# Changing a minibinder against UPF0311 protein AMIS_56570

The target is UPF0311 protein AMIS_56570, from Actinomycetes.

Target sequence: MLELPDPRLALAFEARVDVAASLDIGDGLQFTPITGGTVSGPRLSGRVLAGGGDWSTTRGQVTALDAHYLLEADDGAVIDIRNRGFWRASPEVEARVEAGEDLPETHYYYRTSPVFSTSAPDHAWLASTVFVGLARGERGQVCIRFFEVL

Starting binder: SEKEARMAQLQGRDGELAIPRNALKGERDPLQGQFVAAYWQLQAAPEEETERKAALRALLQSLKKQRKPVQKKLNPVEDKMDAVAAQMAALN

All structures and outcomes here are computed, so each verdict comes from a prediction rather than an assay.

## Gln32→Trp, Lys68→Leu and Glu78→Pro

This mutant scored far below the starting binder. Gln32, on the binder's first helix, had rested against the target's Trp55. On the second helix, Lys68 had grazed the target's Asp27, and Glu78 had formed a salt bridge with its Arg59. The mutant could not be placed reliably. A bulky tryptophan or a helix-disrupting proline could have been responsible, but neither was tested alone.

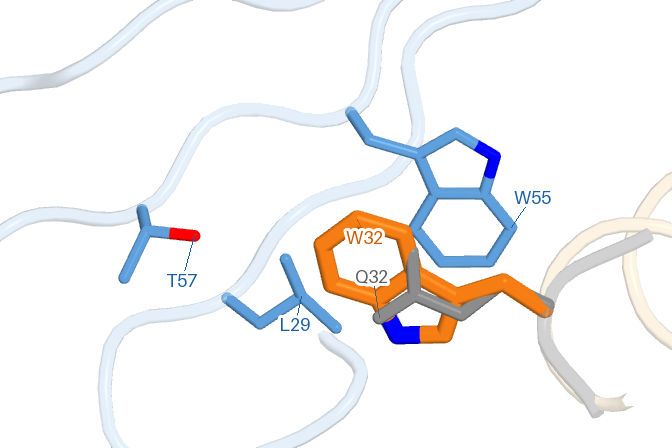
Gln32→Trp overlaid on the earlier pose near target Leu29, Trp55 and Thr57, with the old side chain gray, the new one orange and target residues blue. Here and below, any dashes link polar atoms that lie close in one sampled model; the text goes by what most predictions agree on, which may be fewer bonds.

## Gln32→Ser, Lys64→Glu and Lys68→Phe

Predicted binding was weaker than for the starting design. Ser32 still touched the target's Trp55, and Glu64, like the lysine before it, lay against the target's Ile25. Phe68 found no lasting partner. The binder also adopted a different pose, making it hard to blame any one change.

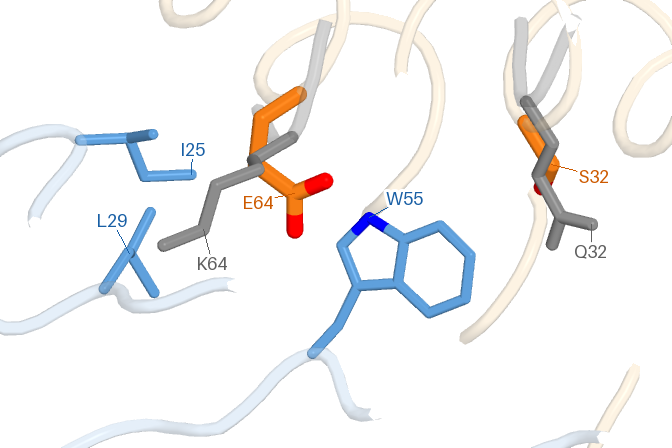
Lys64→Glu and Gln32→Ser near target Ile25, Leu29 and Trp55, with the old binder overlaid on the new pose.

## Val36→Tyr

The predicted effect was strongly negative. Val36, on the first helix, had nestled against the target's Phe31 and Trp55, and with tyrosine there was no dependable binding pose. The space beside those rings probably could not accommodate such a large side chain.

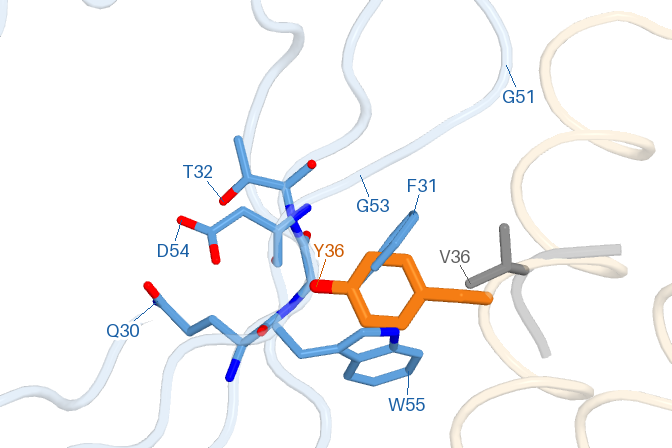
Val36→Tyr overlaid on the earlier pose near target Phe31, Gly51 and Trp55.

## Phe35→Ile

This mutant was predicted to bind far more weakly than the starting design. The binder's Phe35 had covered a hydrophobic patch formed by the target's Leu23, Ile25, Phe31 and Trp55. With isoleucine, the placement became uncertain. A shorter, branched side chain is still greasy, but probably cannot span the patch as a flat ring does.

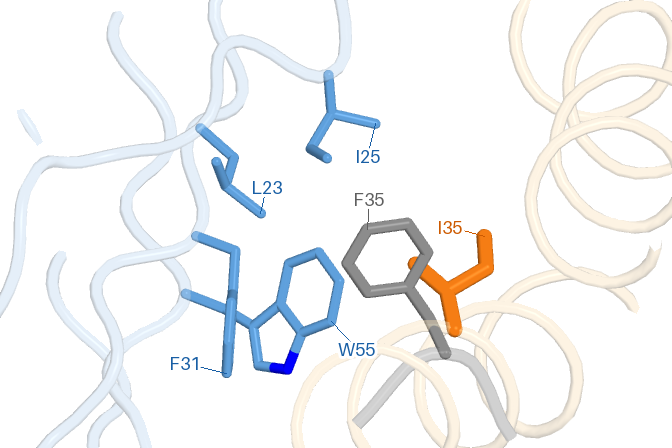
Phe35→Ile overlaid on the earlier pose among target Leu23, Ile25, Phe31 and Trp55.

## Trp40→Phe

Predicted binding was about the same, and the starting design remained the current lead. The binder's Trp40 had lain against the target's Pro33, Ile34, Thr35 and Gly51, hydrogen bonding to the backbone of Gly51 and Gly52. Phenylalanine kept only the Pro33 and Gly51 contacts, while the binder's Phe35 and Tyr39 lost touch with the target's Phe31. That these losses cost so little suggests an aromatic ring mattered more here than the hydrogen bonds.

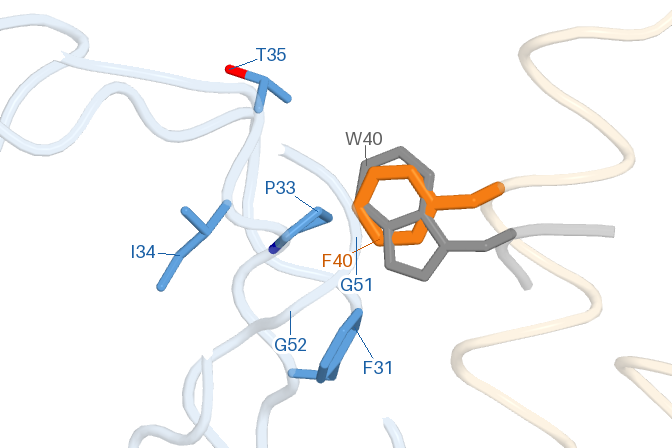
Trp40→Phe beside target Pro33, Ile34, Thr35, Gly51 and Gly52.

## Phe35→Tyr, Tyr39→His and Glu78→Asn

Together, these changes scored far below the current lead. The binder's Tyr39 had sat beside Phe35, touching the target's Leu23, Phe31 and Pro33, and Glu78 had paired with the target's Arg59. No convincing complex emerged. Making both rings more polar may have suited the hydrophobic surface poorly, though their effects cannot be separated from that of Asn78.

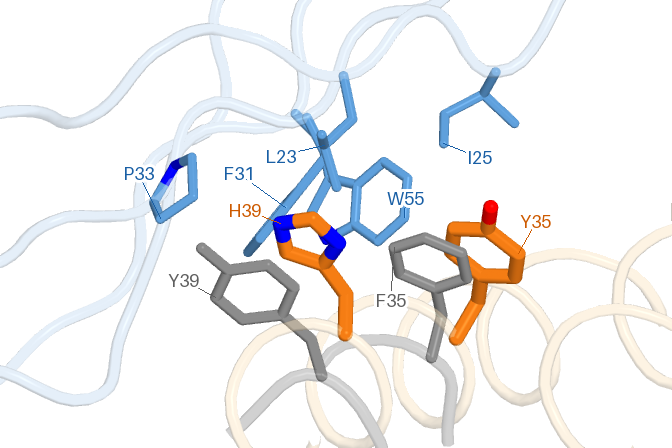
Phe35→Tyr and Tyr39→His overlaid on the earlier pose near target Leu23, Ile25, Phe31, Pro33 and Trp55.

## Gln32→Asn, Val36→Thr and Val70→Ile

The predicted effect was positive, and this mutant became the current lead, carrying all three changes forward. Asn32 stayed against the target's Trp55. Thr36 kept valine's contact with the target's Phe31, reached its Gly52, and hydrogen bonded to Trp55 where valine had merely touched it. Position 70, on the second helix, had no regular contact before or after.

Elsewhere, the binder's Lys72 gained a salt bridge with the target's loop residue Asp27, and the binder's Asn75 hydrogen bonded to that residue's backbone. This mutant alone could not show which change mattered.

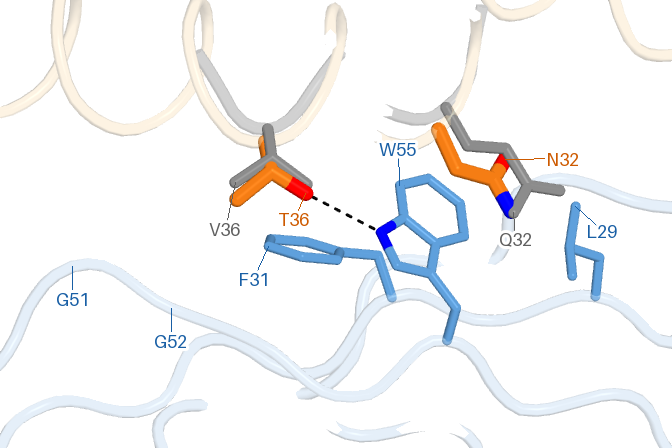
Val36→Thr and Gln32→Asn near target Phe31, Gly52 and Trp55.

## Thr36→Val

Restoring valine weakened predicted binding. It touched the target's Phe31 and Trp55, but the hydrogen bond and the Gly52 contact were gone, and the binder's Glu78 no longer leaned against the target's Arg59. This reversal isolated a contribution from Thr36. Threonine is about the size of valine, so its advantage probably came from offering Trp55 a hydroxyl without adding bulk.

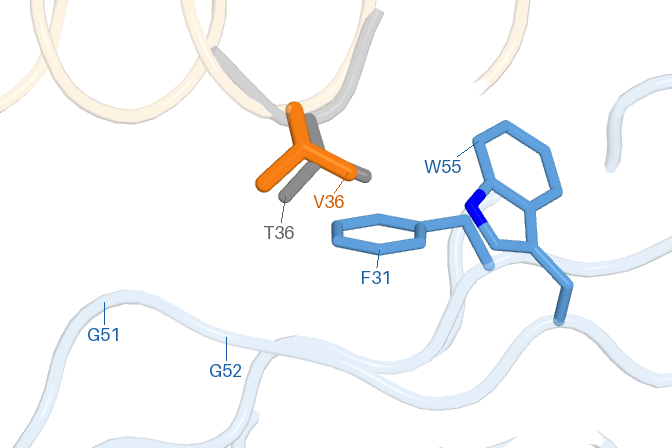
Thr36→Val beside target Phe31, Gly51, Gly52 and Trp55.

## Phe35→Leu

Leucine scored far below the current lead. Phenylalanine's contacts with the target's Leu23, Ile25, Phe31 and Trp55 gave way to an unresolved placement. Leucine is more comfortable in a helix than isoleucine, yet both fared badly, pointing to a need for the ring's size and shape.

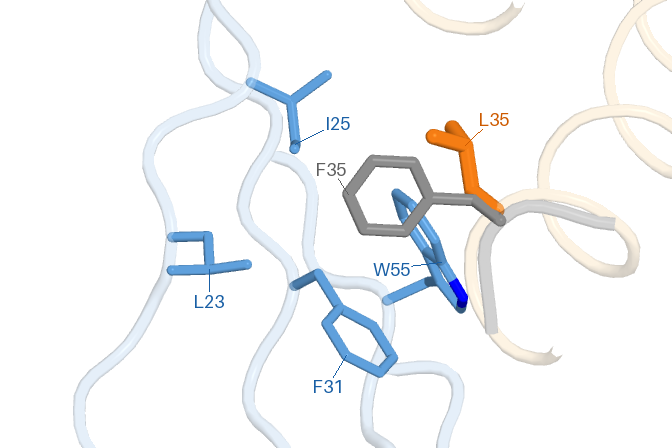
Phe35→Leu overlaid on the earlier pose among target Leu23, Ile25, Phe31 and Trp55.

## Trp40→Asn

Predicted binding was much weaker. Without tryptophan lying across the target's Pro33 and Gly51 and their neighbours, the binder had no trustworthy pose. Asparagine can donate hydrogen bonds but offers little nonpolar surface. Since phenylalanine had been tolerated, the broad ring was probably the important loss.

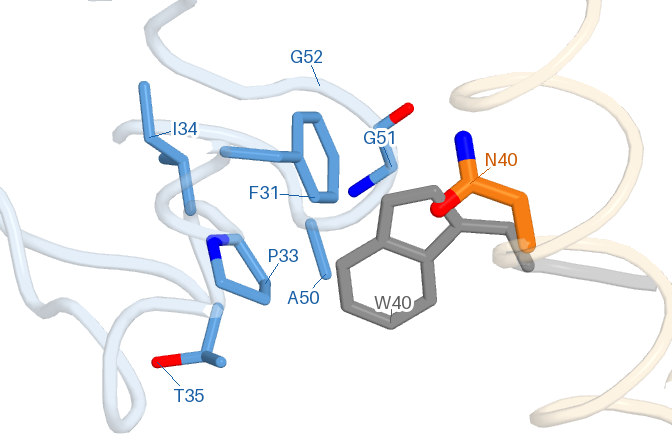
Trp40→Asn overlaid on the earlier pose near target Pro33, Ile34, Thr35, Gly51 and Gly52.

## Arg28→Tyr, Asp29→Gln and Lys72→Asn

This combination had a large negative predicted effect. On the first helix, Arg28 had only brushed the target's Thr57, and Asp29 its Arg82. On the second, Lys72 had formed a salt bridge with the target's Asp27. The mutant could not be positioned with any certainty. All three changes removed a charge, but such modest contacts do not readily explain so large a drop.

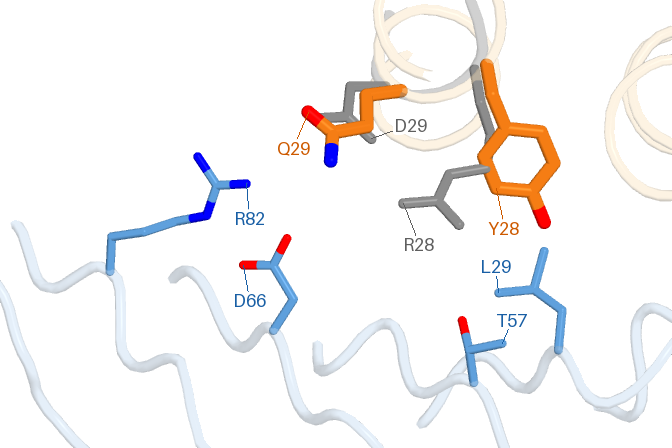
Asp29→Gln and Arg28→Tyr overlaid on the earlier pose near target Thr57, Asp66 and Arg82.

## Asn32→Lys, Phe35→Tyr and Asp82→Asn

The mutant was predicted to bind far more weakly than the current lead. Asn32 had touched the target's Trp55, Phe35 had covered the hydrophobic patch, and the binder's Asp82 had paired with the target's Arg59. No reliable arrangement replaced these contacts. Tyr35 was a suspect again, since its hydroxyl could be awkward among nonpolar groups, but it was never tested alone.

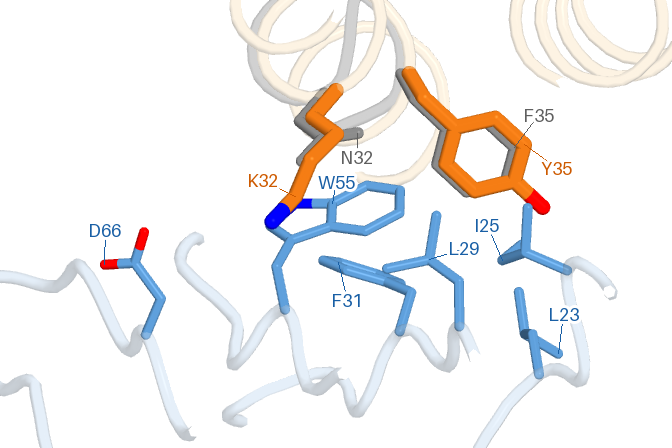
Phe35→Tyr and Asn32→Lys overlaid on the earlier pose near target Leu23, Ile25, Phe31, Trp55 and Asp66.

## Asn32→Lys, Ala58→Glu and Asp82→Glu

This mutant scored level with the current lead and was not kept. Lys32 retained the contact with the target's Trp55 and added a salt bridge to its Asp66. Glu82 preserved the pairing with the target's Arg59, while position 58 stayed out of contact. The binder's Lys72 and Asn75 lost their hold on the target's Asp27, perhaps offsetting the gain. Lys32 by itself thus seemed an unlikely cause of the previous mutant's drop.

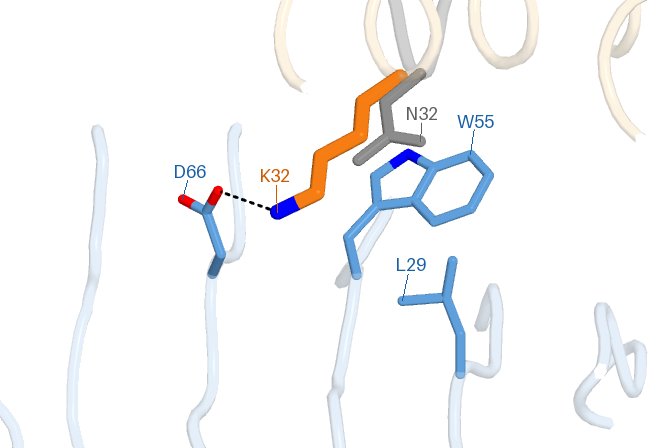
Asn32→Lys near target Leu29, Trp55 and Asp66.

## Lys68→Glu, Asn75→Lys and Glu78→Asn

The predicted effect was neutral, leaving the current lead in place. Glu68 lost lysine's faint contact with the target's Asp27, and Lys75 gave up asparagine's contacts with the target's Asp27 and Arg59. Asn78 still touched Arg59 and kept a backbone hydrogen bond to it, without the salt bridge. The binder's Phe35 also slipped away from the target's Ile25 and Phe31, and its Lys64 from Ile25. The contacts do not explain why so many losses were tolerated.

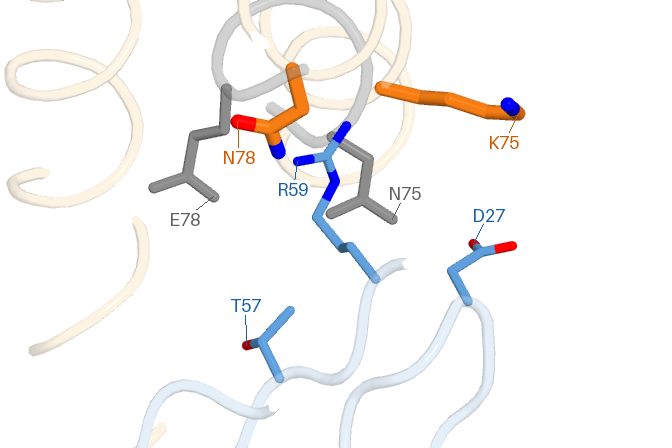
Glu78→Asn and Asn75→Lys near target Asp27, Thr57 and Arg59.

## Lys64→Met

Predicted binding hardly moved, and the change was dropped. Methionine lay against the target's Ile25 much as lysine had, suggesting that lysine's hydrocarbon stem already did the job. Elsewhere, the binder's Phe35 lost contact with Ile25, and its Lys72 lost the salt bridge to the target's Asp27.

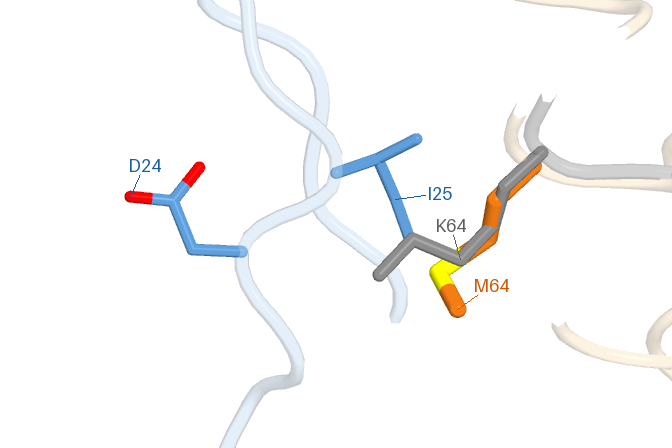
Lys64→Met beside target Asp24 and Ile25.

## Asp29→Glu

This mutant was predicted to bind more tightly and took over as the current lead. Aspartate had scarcely reached the target's Arg82, whereas glutamate, longer by one carbon, formed a salt bridge with it. The extra reach probably explained the gain, which came despite bringing a negative charge near the target's Asp66. The binder's Lys72 also lost its salt bridge to the target's Asp27, and its Asn75 lost contacts with Asp27 and Arg59.

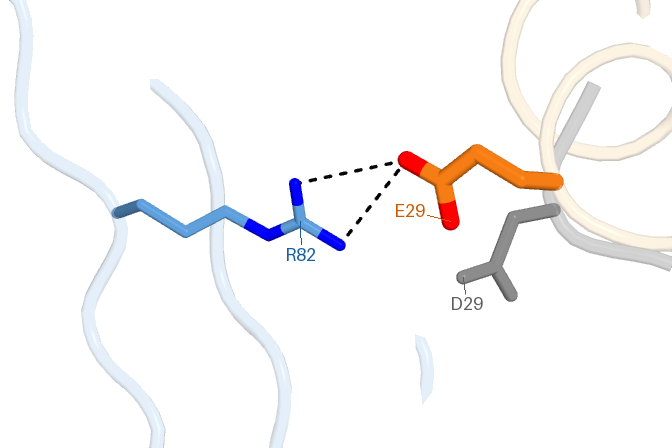
Asp29→Glu beside target Arg82.

## Arg28→Lys and Glu78→Phe

The pair scored below the current lead. Lys28 lost arginine's glancing contacts with the target's Leu29 and Thr57. Phe78 still lay against the target's Arg59 but could not form a salt bridge. Since the mutant with Asn78 had lost that bridge at no net cost, the missing charge may not be the whole explanation. The bulky ring or the change at position 28 could also have contributed.

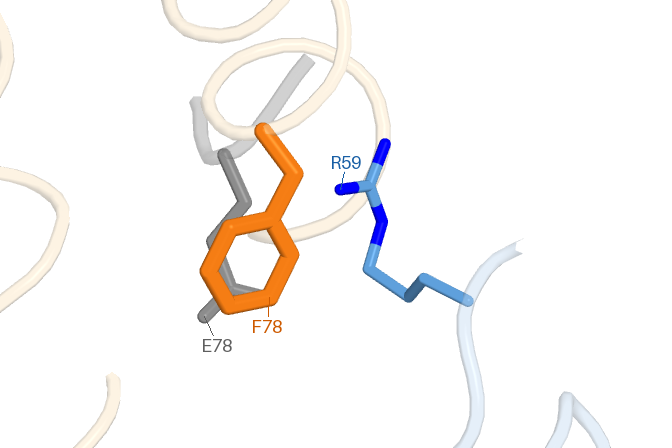
Glu78→Phe beside target Arg59.

## Arg21→Gln and Arg67→Leu

Predicted binding was far stronger, and both changes were kept. Position 21, on the first helix, had no persistent target contact with either side chain. On the second helix, Arg67 had only skimmed the target's Ile25 and Leu29, whereas leucine settled against both and reached Trp55. The binder's Lys64 gained a hydrogen bond to the backbone of the target's Asp24, its Lys68 met Ile25, and its Gln71 met Leu29.

Replacing a charged group with a compact hydrophobic one probably let this helix sit more snugly on the target. Leu67 was the likelier contributor, although it was not separated from Gln21.

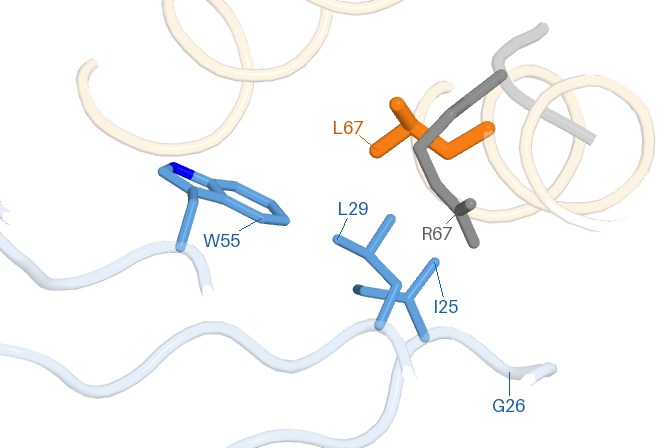
Arg67→Leu among target Ile25, Gly26, Leu29 and Trp55.

## The final design

That last mutant was the best overall. It scored far above the starting binder, had a confidently predicted interface, and carried Arg21→Gln, Asp29→Glu, Gln32→Asn, Val36→Thr, Arg67→Leu and Val70→Ile.

Final sequence: SEKEARMAQLQGRDGELAIPQNALKGEREPLNGQFTAAYWQLQAAPEEETERKAALRALLQSLKKQLKPIQKKLNPVEDKMDAVAAQMAALN

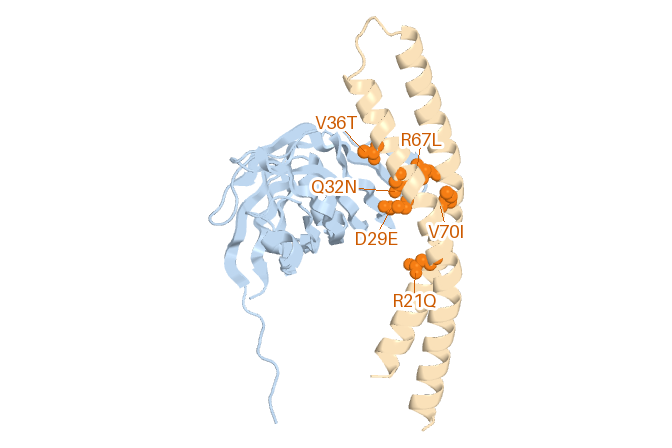
The whole final complex, with the target pale blue, the binder pale orange and side chains that differ from the start as orange spheres.

## What this target wants from a binder

The predictions favored a first helix that covers the hydrophobic face of the target's strands. Binder position 35 wanted phenylalanine over the target's Leu23, Ile25, Phe31 and Trp55, with Tyr39 alongside, though the latter was never changed alone. Position 40 needed an aromatic ring, tryptophan or phenylalanine, over the target's Pro33 and Gly51. Position 36 did best with a small threonine that could hydrogen bond to the target's Trp55.

On the second helix, the best-scoring design put leucine at position 67 against the target's Ile25, Leu29 and Trp55. Around this core, the predictions favored glutamate at position 29, long enough to reach the target's Arg82. Acidic side chains at binder positions 78, 79 and 82 paired with the target's Arg59, although the bridge from position 78 appeared dispensable.

The predictions argued against aliphatic replacements at position 35, a bulky ring at 36 and a small polar residue at 40. Tyrosine at 35 and proline at 78 also deserve caution, though both were seen only alongside other changes.